# Substitutions in a nanobody designed against RPM1

The target is disease resistance protein RPM1 from Acorus calamus, possibly a single domain of it.

Target sequence: MPCLKELSLWRCRELKRLPRGIEHLTTLQELRMDNMSEELLERMRGQGVDREKISHTPKVIHVRHNSNGEYKEEMFS

Starting nanobody (VHH): EVQLVESGGGLVQAGGSLGLSCSASGLILIGYATGWYRQAPGKQREFVARIQFLIPPEYADTVKGRFTISRDNAKNTVYLQMNSLKPEDTAVYYCSSPDRYGREYWGQGTLVTVSS

Predicted complex (target, then binder):
């Protein structure tokens, strides 16, 4: 695998879970997600089944701009 | 400074093919969503295609089956192969990518003209 440090997933609302293979990006320092589905986000919250897939990534953040221009952040680690 | 530079535009006859490329400096594209957009005269800019690492490419319904987005990571370049071109595809084509903070960068555009 390349030594990818940063990955941004952008406006993929049809994606219901973290993409296959993301758990192998062990050098990843930041995962940024923009306007993803709530189903995907619930899998990473609390006791969600995808939490372990991002456990080696120090910064995991989701941001959302709604139609009013409001900006919301959520950190997952 | 982030710069995106499109190339490959030109004049092509309907039914023909044309390949566009988007080269980047100041941003390593593999880690970000890179997309192609287009704007015809008098119309709003519209989404054409997007490529993201680990995610299948996305396409607008109007281009599915005719256009293919791809990436060459060694060249830090994203491509748009356009086949079966129609006059309705005439537009300025733009490459765009966010940075790590979500700020969107745009190229200057490359003109594609499809004659009947």
């Amino acid at each position: 695998m390349p030594c990818l440090k940063e990955l941004s997933l952008w406006r993929c609302r049809e994606l219901k879970r973290l993409p296959r293979g993301i758990e192998h990006l062990t050098t990843l320092q930041e995962l940024r997600m923009d306007n993803m589905s709530e189903e995907l986000l619930e899998r990473m919250r609390g006791q969600g089944v995808d939490r372990e897939k991002i456990s080696h990534t120090p910064k995991v953040i989701h941001v959302r701009h709604n139609s009013n221009g409001e900006y919301k952040e959520e950190m997952f680690s | 400074e982030v710069q995106l530079v499109e190339s490959g535009g030109g004049l092509v006859q309907a039914g023909g093919s044309l390949g566009l490329s988007c080269s980047a400096s100041g941003l390593i594209l593999i880690g970000y969503a890179t997309g192609w957009y287009r704007q015809a005269p008098g119309k709003q800019r519209e989404f054409v295609a997007r490529i993201q690492f680990l995610i299948p490419p996305e396409y607008a319904d109007t281009v599915k089956g005719r256009f293919t987005i791809s990436r060459d990571n060694a060249k830090n370049t994203v491509y748009l192969q356009m086949n079966s071109l129609k006059p309705e595809d005439t537009a300025v084509y733009y490459c765009s990518s966010p940075d790590r903070y979500g700020r969107e960068y745009w190229g200057q555009g490359t003109l594609v003209t499809v004659s009947s």

The site centres on target Trp10, which meets binder Ala33, Gln52, Pro98 and Glu104. The binder's CDR1 loop hydrogen bonds to target Glu6 and Ser8, CDR2 covers a leucine-rich hydrophobic patch, and CDR3 reaches charged target residues including Glu30 and Arg32. Numbering is sequential along each chain, with no antibody scheme.

All structures and outcomes here reflect how a prediction model sees the interface, and none comes from an experiment. Each mutant is compared with the best design so far, called the parent.

## Phenylalanine 53 to tyrosine, leucine 54 to glutamine

These CDR2 substitutions leave the modelled interface about level, and the parent stays. Tyr53 keeps phenylalanine's packing against target Leu7 and Leu25 but loses Leu4. Leu54 rests on target Pro19 and Ile22, whereas the polar Gln54 only grazes Pro19 and Arg20. Binder Glu104 also loses its salt bridge to target Arg11, so the contacts alone would suggest a cost that does not appear.

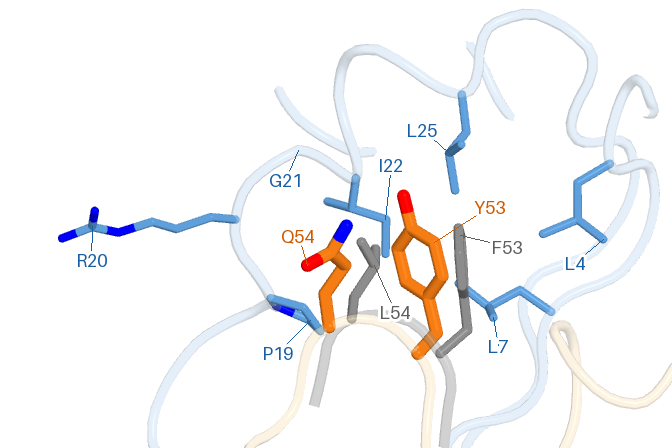
Phenylalanine 53 to tyrosine and leucine 54 to glutamine, with old side chains gray, new ones orange, and target residues including Leu7, Pro19 and Leu25 blue. The close-ups each come from a single predicted structure, whose polar contacts are dashed; the discussion ignores those that don't recur across predictions.

## Phenylalanine 53 to leucine, glutamate 104 to aspartate

The modelled interface is essentially unchanged, so neither substitution is kept. Leu53 holds on to target Leu7 and trades Leu4 and Leu25 for Met1. Asp104, one carbon shorter than glutamate, loses the salt bridge to target Arg11 and most of the packing on Trp10. Both positions seem to have some slack.

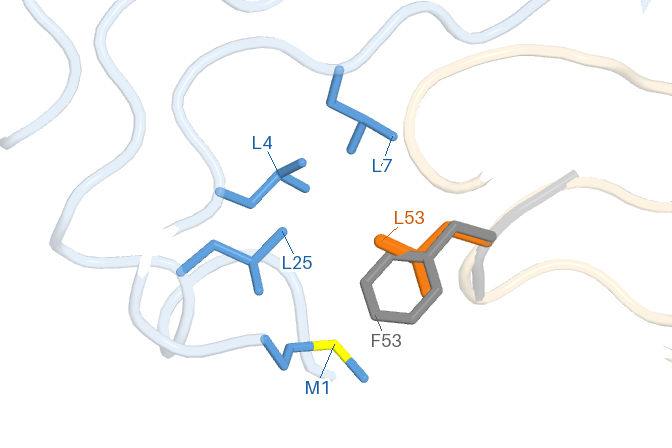
Phenylalanine 53 to leucine, beside target Met1, Leu4, Leu7 and Leu25.

## Isoleucine 30 to phenylalanine, glutamate 104 to aspartate

With this pair the modelled interface deteriorates, and the parent stands. Ile30 only brushes target Leu4 and Leu7, and the mutant cannot be placed reliably enough to read new contacts. Since Asp104 is tolerated in the previous mutant, the bulky Phe30 is the likelier cause.

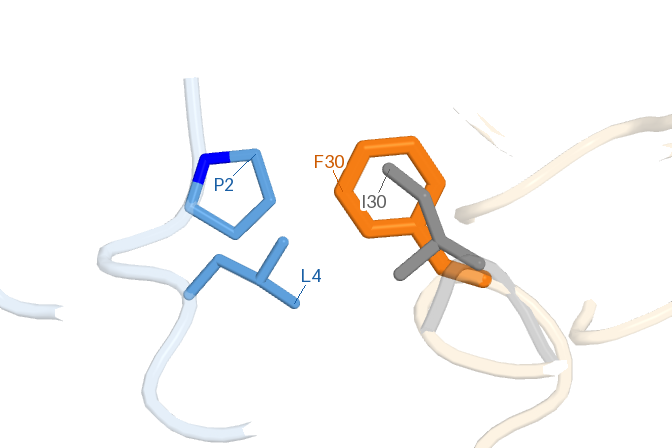
Isoleucine 30 to phenylalanine, near target Pro2 and Leu4.

## Glycine 31 to phenylalanine, arginine 50 to tyrosine

The modelled interface deteriorates and the mutant is dropped. In the parent, Gly31 pairs backbone to backbone with target Ser8, while Arg50 lightly touches target Trp10 and Arg11. A ring at 31 might crowd that pairing, but the mutant's pose is uncertain and Tyr50 could equally be responsible.

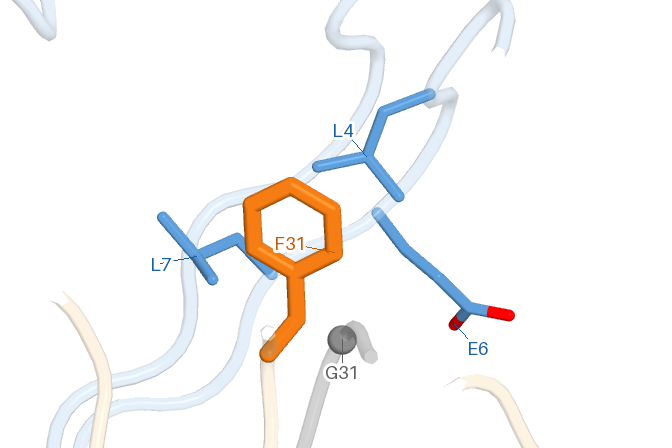
Glycine 31 to phenylalanine, with target Leu4, Glu6 and Leu7.

## Tyrosine 32 to tryptophan, glycine 102 to alanine

Here the modelled interface holds steady, and the parent is retained. Trp32 still lies against target Ser8 but lacks tyrosine's hydrogen bond to Glu6. Ala102, like glycine, hardly reaches the target. Binder Glu104 loses its contacts and binder Arg100 approaches the similarly charged target Arg32, with no evident net penalty.

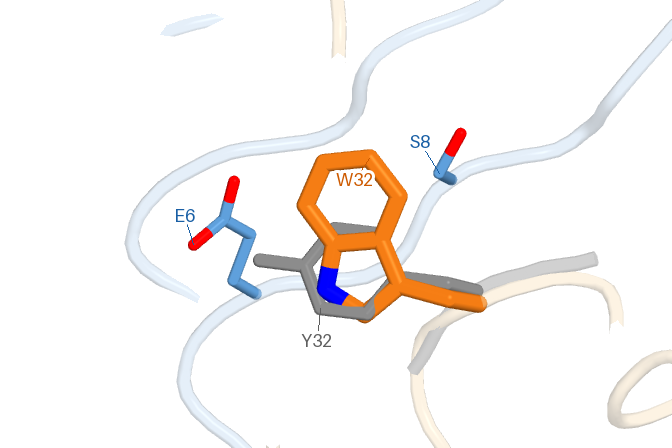
Tyrosine 32 to tryptophan, next to target Glu6 and Ser8.

## Isoleucine 55 to arginine, glycine 102 to phenylalanine

The modelled interface comes out much the same, so the parent remains. Phe102 adds packing across target Trp10, Arg32, Met33, Asp34 and Val63. Arg55, however, gives up isoleucine's contacts with target Leu9 and Leu15, keeping only Cys12, and binder Arg50 and Arg100 end up near target arginines. The gains and losses may cancel.

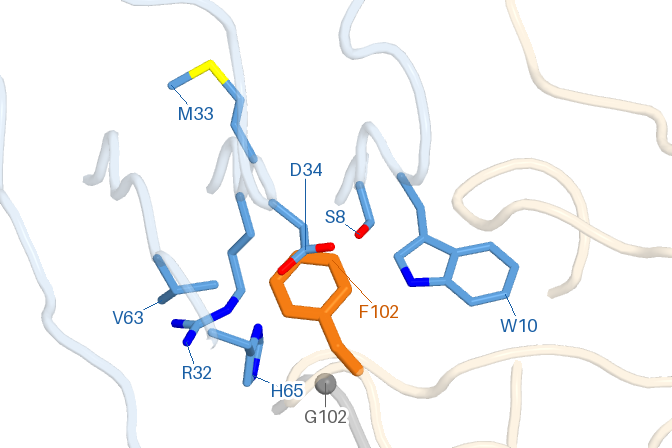
Glycine 102 to phenylalanine, among target residues including Trp10, Arg32, Asp34 and Val63.

## Phenylalanine 53 to isoleucine, arginine 100 to asparagine

Together these make the modelled interface deteriorate, and both are discarded. The parent's Arg100 forms salt bridges with target Glu6 and Glu30, which neutral asparagine cannot reproduce. Isoleucine may also fit the target's leucines differently from Phe53. Without a dependable pose, neither explanation can be checked.

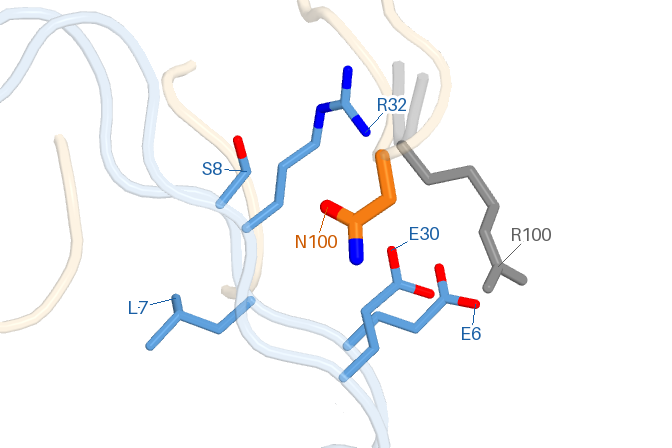
Arginine 100 to asparagine, near target Glu6, Glu30 and Arg32.

## Arginine 50 to lysine, leucine 54 to valine

The modelled interface deteriorates with these two conservative substitutions, leaving the parent in place. The shorter valine may miss target Pro19 and Ile22, where Leu54 sits, while lysine keeps the charge of the lightly engaged Arg50. The mutant's placement is unreliable, so this is conjecture.

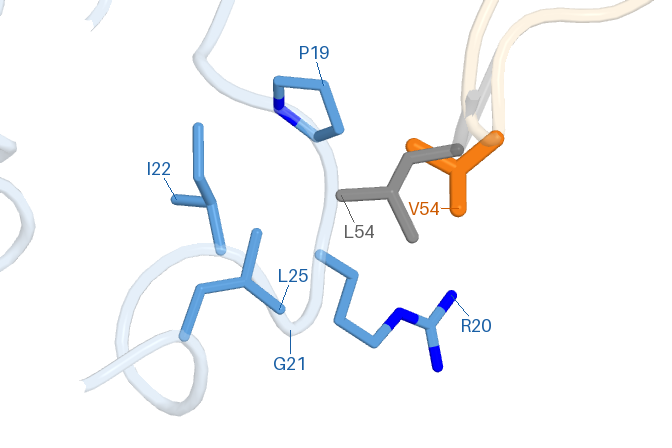
Leucine 54 to valine, beside target Pro19, Ile22 and Leu25.

## Glycine 31 to serine, phenylalanine 53 to serine

The modelled interface improves, and this mutant becomes the parent. Ser31 preserves the backbone pairing with target Ser8, and now also packs against Glu6 and hydrogen bonds to its backbone. Ser53 gives up the aromatic packing and just skims target Leu7 and Leu9, while binder Glu104 loses its salt bridge.

A small hydroxyl side chain plausibly suits the tight space beside the target strand, though the two serines are not tested separately. Phe53 is evidently dispensable in this combination.

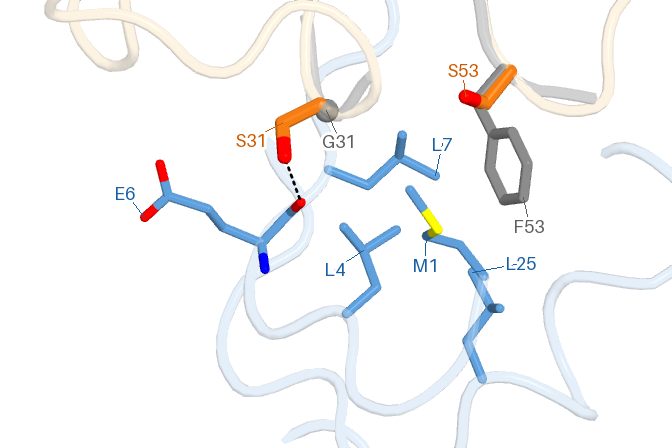
Glycine 31 to serine and phenylalanine 53 to serine, with target Leu4, Glu6, Leu7 and Leu25.

## Arginine 100 to threonine, glycine 102 to asparagine

This CDR3 pair improves the modelled interface, and both substitutions carry forward. Arg100 bridges to target Glu6 and Glu30 but also lies near the positive Lys59. Thr100 instead hydrogen bonds to and packs against target Arg32, which binder Tyr101 now contacts too. Asn102 adds packing and a hydrogen bond at target His65, where glycine offers neither. Relief of repulsion and the new polar contacts may outweigh the lost salt bridges.

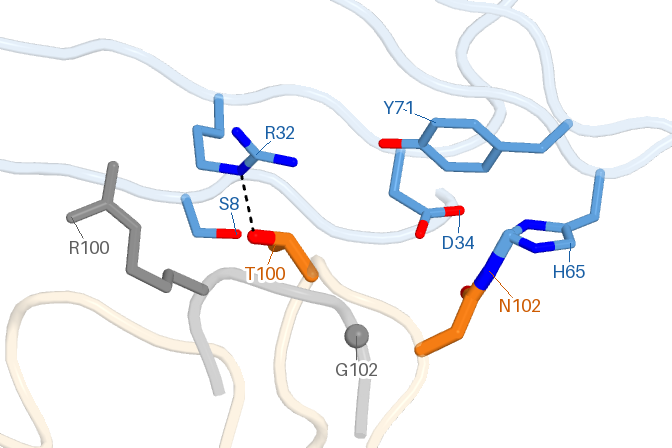
Arginine 100 to threonine and glycine 102 to asparagine, with the old binder overlaid on the new pose near target Arg32 and His65.

## Glutamine 52 to asparagine, asparagine 102 to serine

The modelled interface deteriorates sharply, so the parent stays. Gln52 lies against target Trp10 and hydrogen bonds to its backbone, while Asn102 engages target His65. Both replacements are shorter and may leave those partners out of reach, but no trustworthy pose emerges to show which matters.

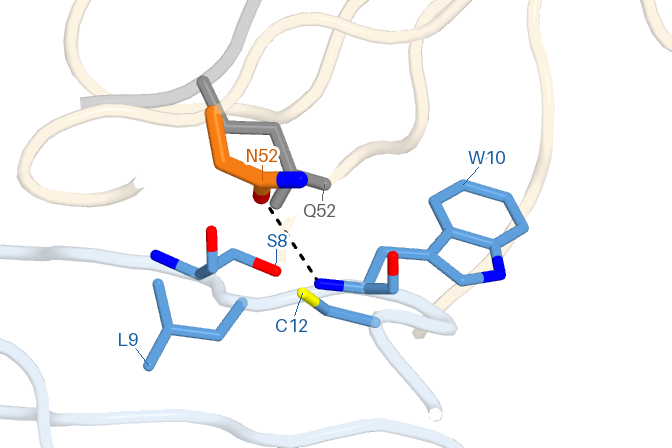
Glutamine 52 to asparagine, by target Ser8, Leu9, Trp10 and Cys12.

## Arginine 50 to leucine, proline 98 to phenylalanine

With these substitutions the modelled interface improves, giving a new parent. Both positions contact target Trp10 before and after, but leucine and phenylalanine probably make a better nonpolar surround for its indole ring.

Replacing proline may also let CDR3 settle differently. Binder Asp99 gains a hydrogen bond to target Ser8 and a salt bridge to Arg32, and binder Thr100 reaches target Met33. In exchange, binder Tyr32 and Tyr101 stop packing against target Ser8 and Arg32, respectively.

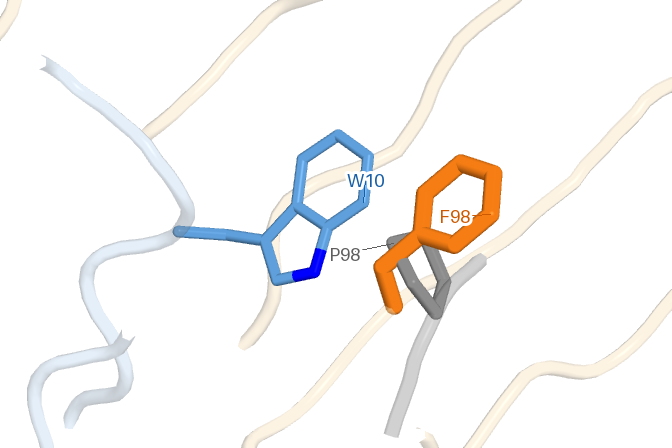
Proline 98 to phenylalanine, beside target Trp10.

## Serine 31 to glycine, aspartate 99 to tyrosine

A large deterioration of the modelled interface follows, and neither substitution is kept. Gly31 retains the backbone pairing with target Ser8 but loses serine's contacts with Glu6. Tyr99 spreads over target Glu6, Leu7, Ser8, Glu30 and Arg32 and makes hydrogen bonds, yet cannot replace aspartate's salt bridge. Binder Leu50 also comes off target Trp10. Broad contact apparently fails to make up for these specific interactions.

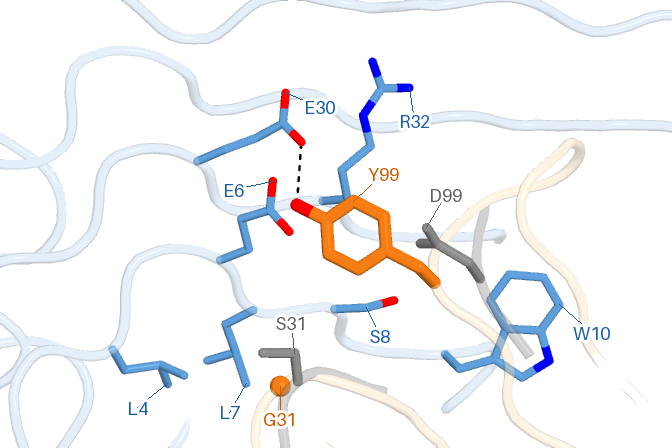
Serine 31 to glycine and aspartate 99 to tyrosine, with target Glu6, Ser8, Glu30 and Arg32.

## Tyrosine 32 to arginine, phenylalanine 98 to proline

The modelled interface deteriorates, and the parent is retained. The binder's new Arg32 forms no salt bridge with target Glu6, loses tyrosine's hydrogen bond to it and only grazes target Ser8. Pro98 still meets target Trp10, but binder Asp99 loses both polar contacts and binder Ser31 its hydrogen bond to target Glu6. This fits a role for Phe98 in positioning Asp99, without isolating it.

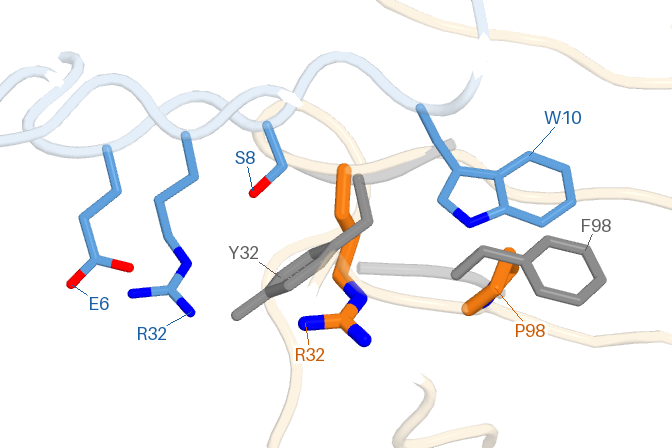
Tyrosine 32 to arginine and phenylalanine 98 to proline, near target Glu6, Ser8, Trp10 and Arg32.

## Threonine 100 to glutamine, tyrosine 101 to histidine

In this mutant the modelled interface deteriorates severely, so the parent stands. Thr100 nestles against target Arg32, Met33, Asp34 and Val63, whereas Gln100 makes only a backbone hydrogen bond with Arg32. Tyr101 covers target Val63, Tyr71 and Glu73 and hydrogen bonds to His65 and Glu73, while His101 finds no lasting contact. Binder Asp99 loses its polar contacts too, suggesting that this stretch of CDR3 works as a unit.

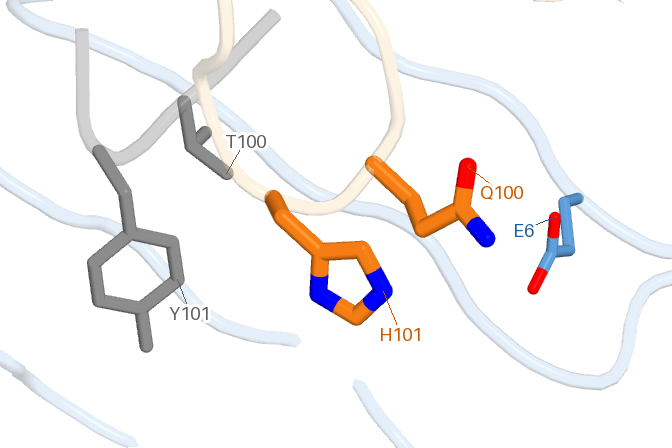
Threonine 100 to glutamine and tyrosine 101 to histidine, with the old binder overlaid on the new pose near target Glu6.

## Isoleucine 30 to methionine, tyrosine 101 to arginine

The modelled interface deteriorates greatly, and the pair is rejected. Met30 touches target Pro2 and Leu4 in place of Met1. Arg101 leaves tyrosine's patch for salt bridges with target Glu6 and Glu30, landing beside the positive target Arg32. Binder Asp99 again loses its partners. The likeliest reading is that the new charge pairs cannot compensate for the lost aromatic anchor, though Met30 may contribute.

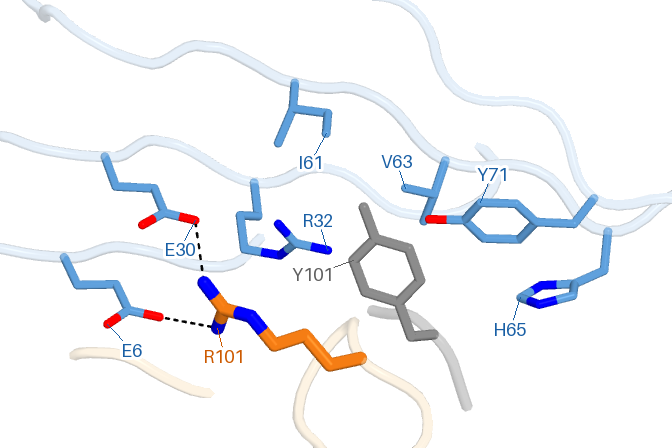
Tyrosine 101 to arginine, with target residues including Glu6, Glu30, Arg32, Val63 and Tyr71.

## The resulting design and what the target wants

The best design is the parent carrying Ser31, Leu50, Ser53, Phe98, Thr100 and Asn102. Its modelled interface is confidently predicted and far better than the starting one.

Final sequence: EVQLVESGGGLVQAGGSLGLSCSASGLILISYATGWYRQAPGKQREFVALIQSLIPPEYADTVKGRFTISRDNAKNTVYLQMNSLKPEDTAVYYCSSFDTYNREYWGQGTLVTVSS

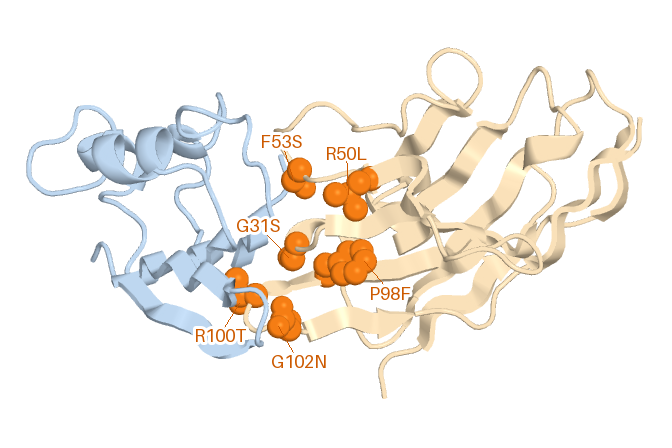
The whole final complex, with the target pale blue, the binder pale orange and side chains that differ from the start as orange spheres.

The predictions favor a largely nonpolar surround for target Trp10, built from binder Ala33, Leu50 and Phe98, with Gln52 long enough to reach its backbone. In CDR1 they favor a small polar Ser31 along target Glu6 and Ser8. Binder Leu54 and Ile55 cover the hydrophobic patch, while position 53 needs no large ring.

In CDR3 the preferred pattern is an acidic Asp99 facing target Arg32, a compact Thr100, an aromatic Tyr101 over target Val63 and Tyr71, and a polar Asn102 at target His65. These preferences all come from paired substitutions, so the individual roles are inferred.

The predictions argue against aromatic bulk at binder positions 30 and 31, shortening Gln52 and Asn102 together, and replacing Asp99 or Tyr101. Extra salt bridges to target Glu6 and Glu30 do not appear worth disturbing that CDR3 arrangement.